Reading the interface of a nanobody designed against GPN-loop GTPase 3

The starting design is a nanobody that sits on a mostly helical patch of GPN-loop GTPase 3 from flowering plants. Every effect described here comes from a predicted structure, so real binding may behave differently.

Target sequence: MGYAQLVIGPAGSGKSTYCSSLYQHCETVGRTIHMVNLDPAAEHFSYPVSTDIRELISLDDVMEELGMGPNGGLIYCMEHLEDNLDDWLDEQLEGYLDDDYLVFDCPGNFLYSCLCVLNVVVGYVELDYYSYHTWP

Starting nanobody: EVQLVESGGGLVQPGGSLRLSCAASDYPFEFPGNGWYRQAPGKGREFVAAILRRGNPIYADSVKGRFTISRDNSKNTVYLQMNSLRAEDTAVYYCAAHDPSRPSSSYWGQGTQVTVSS

A model of the two together, with the target as the first chain:
């Protein structure tokens, strides 16, 4: 059973800076760390992303393909994630070792639909990993 | 094979109302992305409204407050109530459904004409 950290917080809380600093520290001390993006609306990362939710669904693709605005598109993404995220995580994270360290950069929006997705992520991680939550 | 059939279009005066229906066959009623698009003469197809699997409605800014989308899962039908119609609402209205298990798969009806004219 591996270890996982869920980085949780609203937009502007320093979540991406925390994840970047953690990645840099692990690089310096030679600790392997796997960064996981769980925000379908993410634009830029200051750290390498090993697993990216935007391959399952991205806000940009929803807006382009379905013609929805940013708010409606985000709701669409979150309903899709609520239904598919656990199976997708199983598939993407298959084969990690017991000493692997995963950091999940969780969506920063606490709208009702985002909270449902966060609950799926927490449930998935607690079944398969020794885990803890970080609010920067 | 998924088939979508629109109905309820017609000619109406400005300020009037119409209700569009989209009945689906061979389409699981739980699929998200059931919605309406429209195409006016000489223009591209534009998004109008959608109702998501959990019932959340999404509207284009141009129709908010005037149009209401709803769904009856027992009849596998989506409705668009159009109130306070304006001349710029004149278009062919298309029903669409998106299969989330096949992200690039979209199904379209043949369209129903809505004309708003004095």
């Amino acid at each position: 059973m591996g270890y996982a950290q869920l980085v949780i917080g609203p937009a502007g809380s320093g979540k991406s800076t925390y994840c970047s600093s953690l990645y840099q520290h692990c690089e310096t001390v030679g600790r392997t760390i796997h960064m996981v993006n769980l925000d379908p609306a993410a634009e830029h990362f200051s750290y390498p992303v090993s697993t990216d939710i935007r391959e399952l669904i991205s806000l940009d693709d929803v807006m382009e393909e379905l013609g929805m605005g940013p708010n409606g598109g985000l709701i669409y993404c979150m309903e899709h994630l609520e239904d598919n995220l656990d199976d997708w995580l199983d598939e993407q994270l298959e084969g990690y070792l017991d000493d692997d360290y995963l950091v999940f950069d969780c969506p920063g929006n606490f709208l009702y639909s985002c909270l449902c997705v966060l609950n799926v992520v927490v449930g998935y991680v607690e079944l398969d990993y020794y885990s803890y939550h970080t609010w920067p | 094979e998924v088939q979508l059939v629109e109905s309820g279009g017609g000619l109406v005066q400005p300020g009037g109302s119409l209700r569009l229906s989209c009945a689906a066959s061979d389409y699981p009623f739980e699929f998200p992305g059931n919605g309406w698009y429209r195409q006016a003469p000489g223009k591209g197809r534009e998004f109008v409204a959608a109702i998501l699997r959990r019932g959340n409605p999404i509207y284009a800014d141009s129709v908010k407050g005037r149009f209401t989308i709803s769904r009856d899962n027992s009849k596998n039908t989506v409705y668009l109530q159009m109130n306070s119609l304006r001349a710029e609402d004149t278009a062919v209205y298309y029903c669409a459904a998106h299969d989330p298990s096949r992200p690039s798969s979209s199904y379209w009806g043949q369209g129903t004409q809505v004309t708003v004219s004095s």

Residues are numbered sequentially along each chain, without an antibody numbering scheme. The nanobody's CDR2 loop supplies most of the contacts. Its Leu52 rests on the target's Ile75, Tyr76 and Glu79, its Ile58 on Met68 and Gly72, and its Asn56 on Ile75, with a hydrogen bond to Glu79. Its Arg53 and Arg54 form salt bridges with the target's Asp83, and Arg54 with Glu82 too. In the binder's framework, Phe47 covers the target's Gly67 and Met68, while Tyr37 lies against Leu66 and hydrogen bonds to its backbone. His98 of the binder's CDR3 also meets Leu66. All mutations below are in the nanobody.

Trial 1 puts phenylalanine in place of Gly33, tyrosine in place of Leu52, lysine in place of Arg53 and proline in place of Arg54, and it underperforms the start in silico by a wide margin. The model finds no convincing way to seat it. Gly33 has no stable contact to lose, but the other three are central to CDR2's hold. Proline lacks both the charge that pairs with the target's Glu82 and Asp83 and a backbone NH, and the aromatic rings may crowd the site, though no single cause can be picked out.

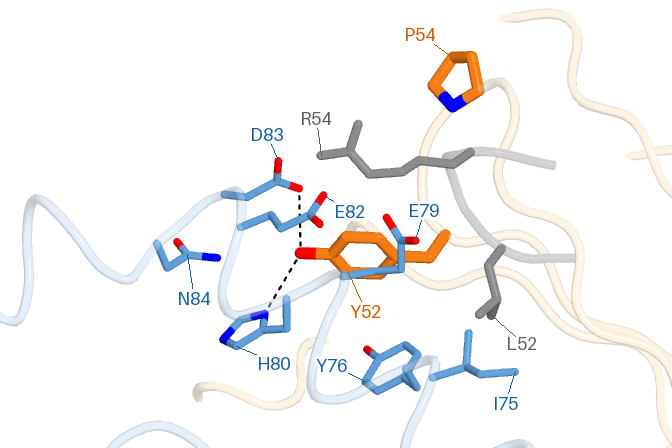
Tyrosine in place of Leu52 and proline in place of Arg54 near the target's Tyr76, Glu79 and Asp83, with old side chains gray, new ones orange and target residues blue. In every panel, a dashed line is a polar contact in that particular model; the text follows the consensus of the predictions, so the two can differ.

Trial 2, with asparagine in place of Pro100 and leucine in place of Pro103, outperforms the start in silico and becomes the running best. Position 100 only grazes the target's His80 either way. Pro103 merely brushes the target's Glu65, whereas leucine nestles among Asp61, Val62, Glu65, Leu66 and Tyr76. Covering that partly greasy surface is the likeliest source of the gain, which comes even though the binder's Asn56 slips off Ile75.

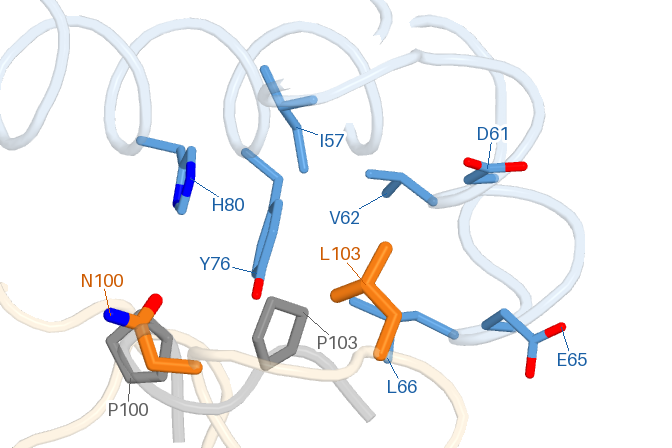
Leucine in place of Pro103 and asparagine in place of Pro100, with the target's Val62, Leu66, Tyr76 and His80.

Trial 3 brings leucine in place of Pro32, leucine in place of Pro57, isoleucine in place of Asn100 and isoleucine in place of Ser106. It outperforms the running best in silico, and all four mutations carry forward. Ile106 reaches the target's Leu66, where serine makes no lasting contact, and Ile100 forms a backbone hydrogen bond to His80. Leu57 just skims the target's Ile75, and Leu32 gives up proline's faint touch on Tyr76. Elsewhere the binder's Asn56 regains Ile75, His98 meets Tyr76, and Leu103 extends to the target's Ile57. A snugger fit overall seems plausible, but the credit belongs to the set.

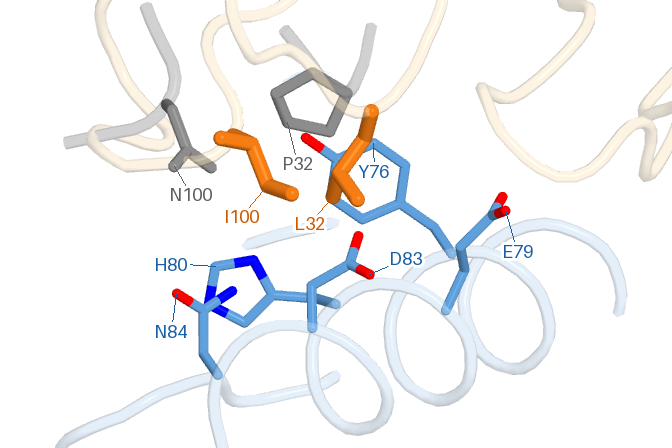
Isoleucine in place of Asn100 and leucine in place of Pro32, beside the target's Tyr76, Glu79 and His80.

With glycine in place of Phe29 and arginine in place of Glu30, trial 4 performs about level with the running best in silico and is not kept. Neither CDR1 position has a steady target contact before or after, which probably explains why removing a ring and reversing a charge matter so little.

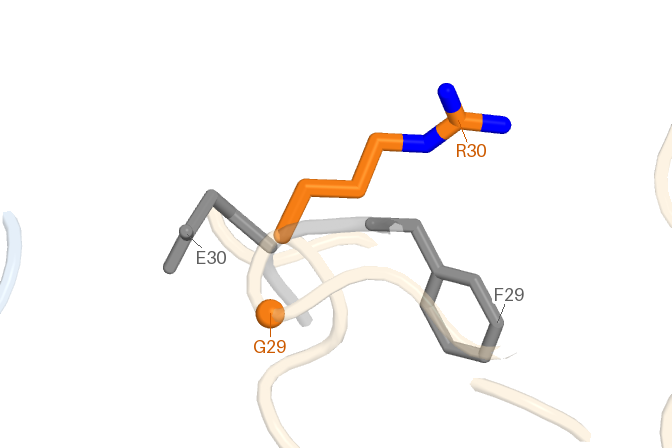
Glycine in place of Phe29 and arginine in place of Glu30, with the old binder overlaid on the new pose and no target residue near enough to draw.

Trial 5 combines proline in place of Ala50, proline in place of Gly55, tyrosine in place of Ile58 and aspartate in place of Ile106, and it underperforms heavily in silico. No reliable pose emerges. In the running best, Ala50 and Gly55 only brush the target, while Ile58 covers its Met68, Gly72 and Ile75, and Ile106 its Leu66. The prolines could distort CDR2, tyrosine may be too bulky, and aspartate is a poor partner for leucine.

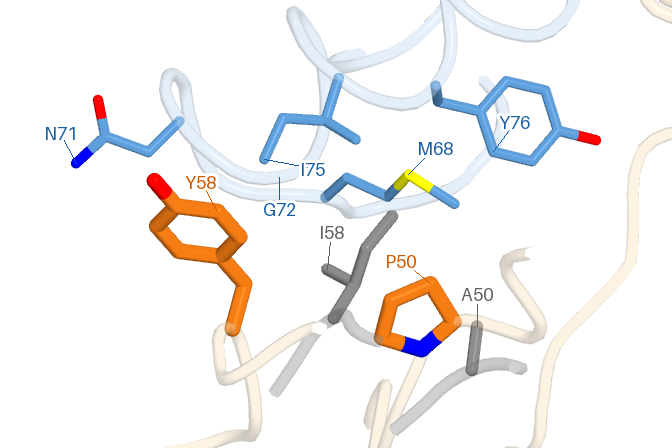
Tyrosine in place of Ile58 and proline in place of Ala50, near the target's Met68, Gly72 and Ile75.

In trial 6, lysine in place of Arg54 and tryptophan in place of His98 roughly match the running best in silico, so neither is adopted. Lysine keeps the salt bridges to the target's Glu82 and Asp83, though not the one arginine now makes to Glu79. Tryptophan retains histidine's contact with the target's Tyr76, hydrogen bonds to it, and adds Leu66 and Met68. The binder's Leu103 meanwhile leaves the target's Ile57. Either both mutations are tolerated or their effects cancel.

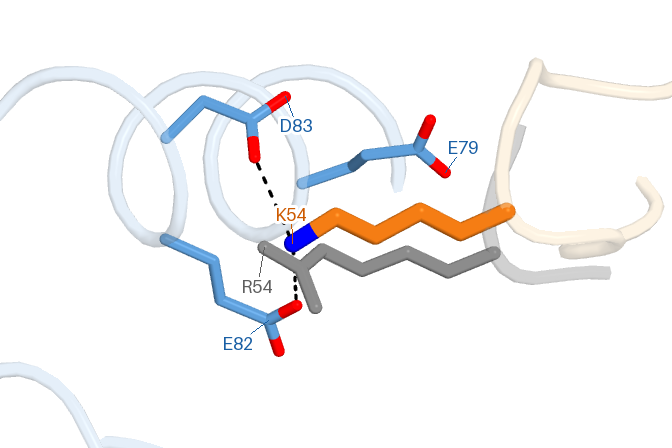
Lysine in place of Arg54, with the target's Glu79, Glu82 and Asp83.

Trial 7 has glycine in place of Leu32 and lysine in place of Leu52. It underperforms drastically in silico, and the model cannot place it with confidence. Leu32 has no steady contact at this stage, so suspicion falls on position 52, where a charged side chain replaces one that lies against the target's Ile75, Tyr76 and Glu79. Glycine could also loosen CDR1.

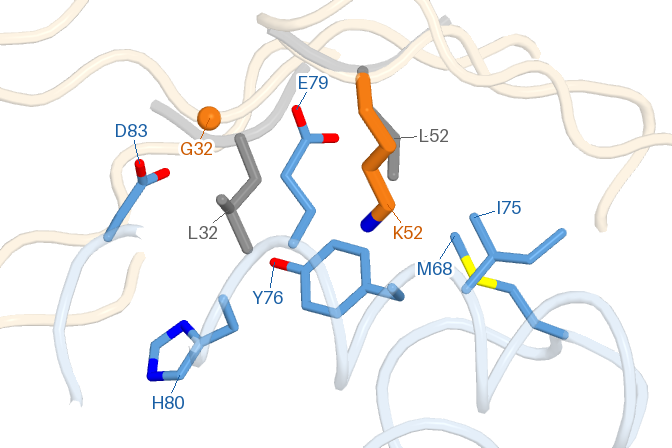
Lysine in place of Leu52 and glycine in place of Leu32, overlaid on the earlier design's pose near the target's Ile75, Tyr76 and Glu79.

Methionine in place of Ile58 and valine in place of Ile106 make up trial 8, which underperforms by a large margin in silico. Methionine meets the same target residues as before: Met68, Gly72 and Ile75. The shorter valine hardly reaches the target's Leu66, and the binder's Leu103 loses Ile57. These modest shifts do not account for so large a drop.

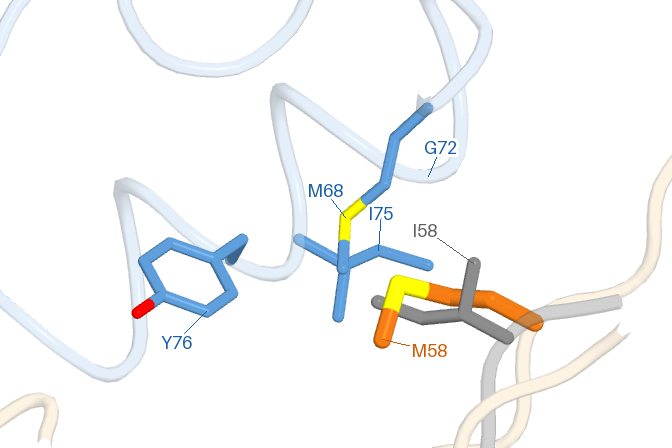
Methionine in place of Ile58, beside the target's Met68, Gly72 and Ile75.

Trial 9, with leucine in place of Ile58 and proline in place of Ile100, also underperforms in silico. Leucine keeps isoleucine's partners, while proline loses the backbone hydrogen bond to the target's His80 and only skims that residue and Tyr76. The binder's Leu103 again leaves Ile57. The missing bond may matter, as may side-chain shape at position 58.

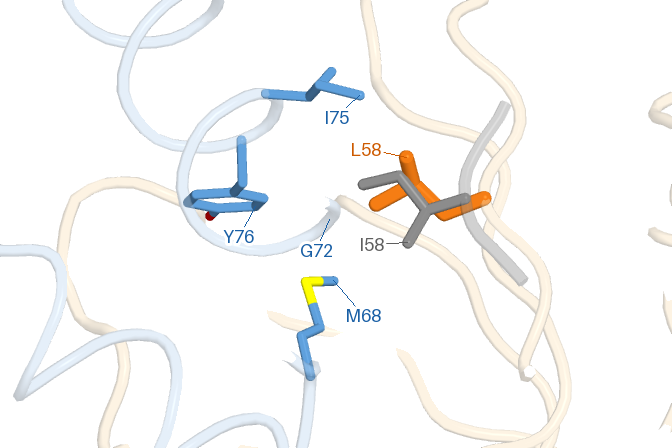
Leucine in place of Ile58, with the target's Met68, Gly72 and Ile75.

For trial 10, methionine in place of Asn56 and valine in place of Ser104 give a design that underperforms the running best in silico. Methionine lies on the target's Ile75 as asparagine does, and valine gains a contact with Glu65 that serine lacks. The contacts offer no clear explanation, although both mutations put nonpolar groups near target glutamates.

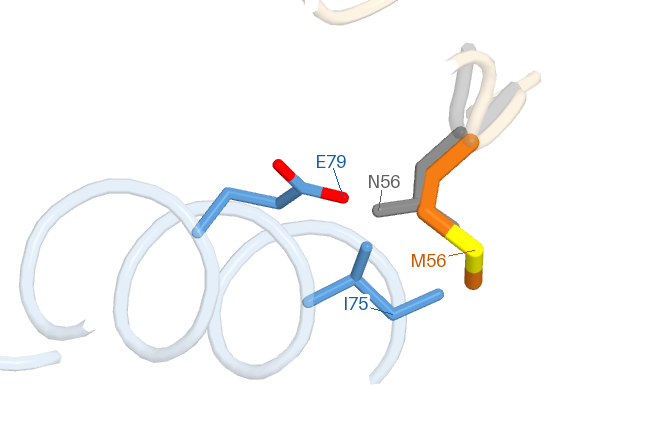
Methionine in place of Asn56, next to the target's Ile75 and Glu79.

Trial 11 uses arginine in place of Ala50 and glutamate in place of Arg53, and the pair underperforms in silico. Arg50 settles against the target's Met68, which alanine scarcely reaches. Glu53, however, trades a salt bridge for a negative charge close to the target's Asp83, making repulsion a reasonable suspect. The binder also loses Ile100's bond to His80 and Leu103's contact with Ile57.

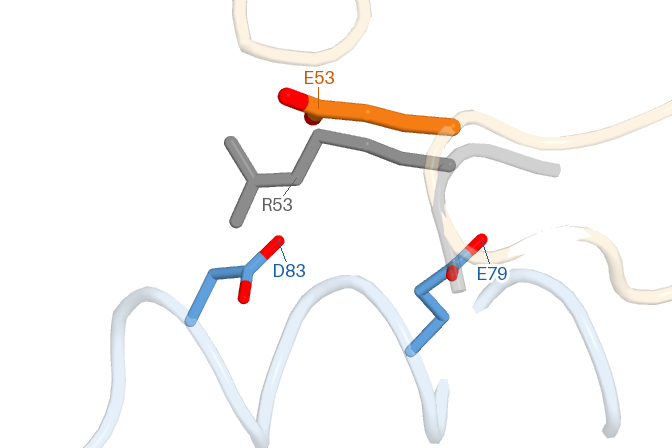
Glutamate in place of Arg53, near the target's Glu79 and Asp83.

Trial 12 tries isoleucine in place of Leu52 and tyrosine in place of Arg54, and it underperforms severely in silico. Isoleucine keeps leucine's three partners. Tyrosine lies along the target's Glu79, Glu82 and Asp83 and hydrogen bonds to Asp83, but the salt bridges to all three disappear. Since lysine appears tolerable here, the lost charge is the leading explanation, although the new branching at position 52 could contribute.

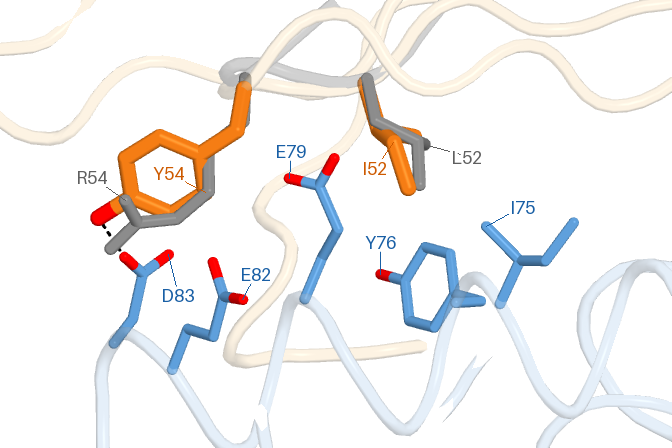
Tyrosine in place of Arg54 and isoleucine in place of Leu52, with the target's Ile75, Tyr76, Glu79, Glu82 and Asp83.

With lysine in place of Ser101 and tyrosine in place of Arg102, trial 13 outperforms the running best in silico and takes over from it. Neither old residue has a steady target contact, and nor does Tyr102. Lys101 makes a backbone hydrogen bond to the target's His80, while the binder's Ile100 shifts its own from His80 to Asn84. The gain may therefore come from how CDR3 sits, now tied to the helix at two points.

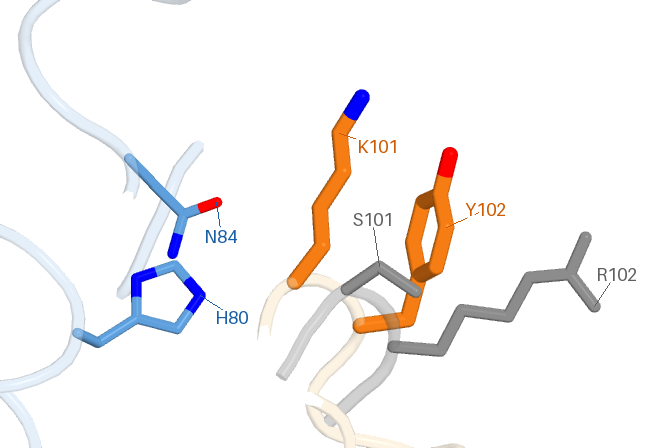
Lysine in place of Ser101 and tyrosine in place of Arg102, with the target's His80 and Asn84.

Trial 14 introduces phenylalanine in place of Arg53 and aspartate in place of Ser104, and underperforms the new running best in silico. Phe53 makes a backbone hydrogen bond to the target's Glu79 but cannot replace the salt bridge to Asp83, and the binder's Arg54 loses its bridge to Glu79. Position 104 still only grazes the target's Glu65, now with a like charge. Both mutations make the binder less positive against an acidic surface, a plausible reason for the decline.

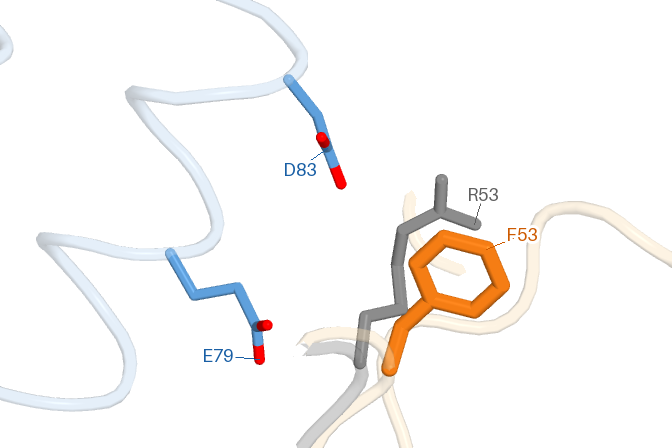
Phenylalanine in place of Arg53, beside the target's Glu79 and Asp83.

In trial 15, glutamine in place of Leu32 and threonine in place of Ile106 together underperform in silico. In the running best, Leu32 has come to rest on the target's Tyr76, Glu79 and His80, and Ile106 on Leu66. Neither polar replacement holds a steady contact. The binder also loses Arg54's bridge to Glu79, His98's contact with Tyr76 and Ile100's bond to Asn84, suggesting that the two nonpolar residues help seat the loops.

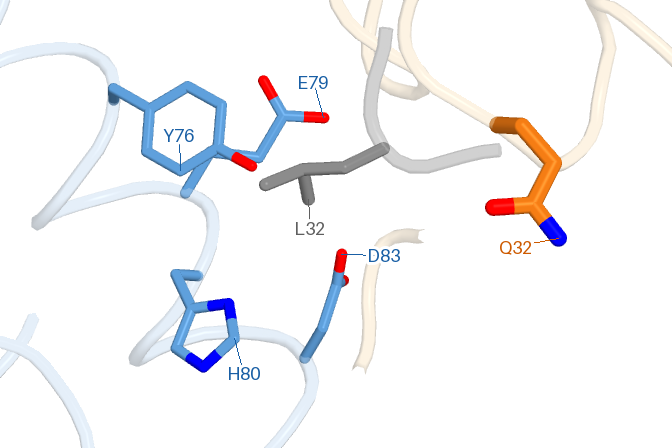
Glutamine in place of Leu32, near the target's Tyr76, Glu79 and His80.

The best design overall is that of trial 13, carrying Leu32, Leu57, Ile100, Lys101, Tyr102, Leu103 and Ile106. It far outperforms the start in silico, though its predicted interface is only moderately confident.

Final nanobody: EVQLVESGGGLVQPGGSLRLSCAASDYPFEFLGNGWYRQAPGKGREFVAAILRRGNLIYADSVKGRFTISRDNSKNTVYLQMNSLRAEDTAVYYCAAHDIKYLSSIYWGQGTQVTVSS

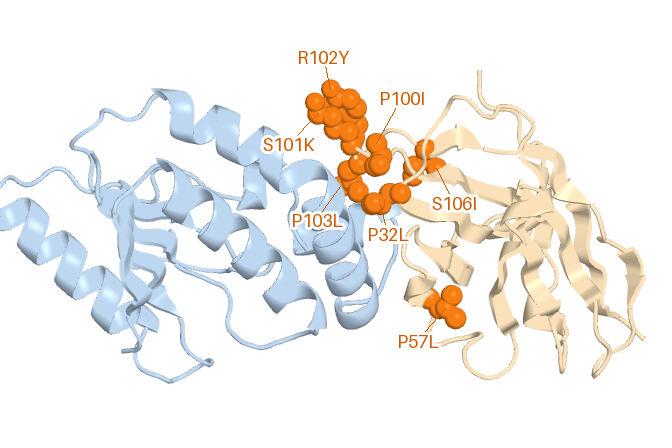
The whole final complex, with the target pale blue, the binder pale orange and side chains that differ from the start as orange spheres.

The predictions favor a binder that covers the target's nonpolar surface and meets its acidic residues with positive charge. That means leucine at binder position 103 against the target's Val62, Leu66 and Tyr76, isoleucine at 106 on Leu66, and leucine at 32 by Tyr76 and His80. Leu52 and Ile58 cover the stretch from the target's Met68 to Glu79, with framework Tyr37 and Phe47 alongside. Facing the target's Glu79, Glu82 and Asp83, the predictions favor arginine at 53 and arginine or perhaps lysine at 54, while positions 100 and 101 offer backbone hydrogen bonds to Asn84 and His80.

They disfavor neutral or acidic residues at 53 and 54, smaller or polar ones at 106, and new prolines in CDR2. Even conservative swaps at 52 and 58 appear only in designs that underperform. Since every trial changes several residues at once, these preferences remain inferences.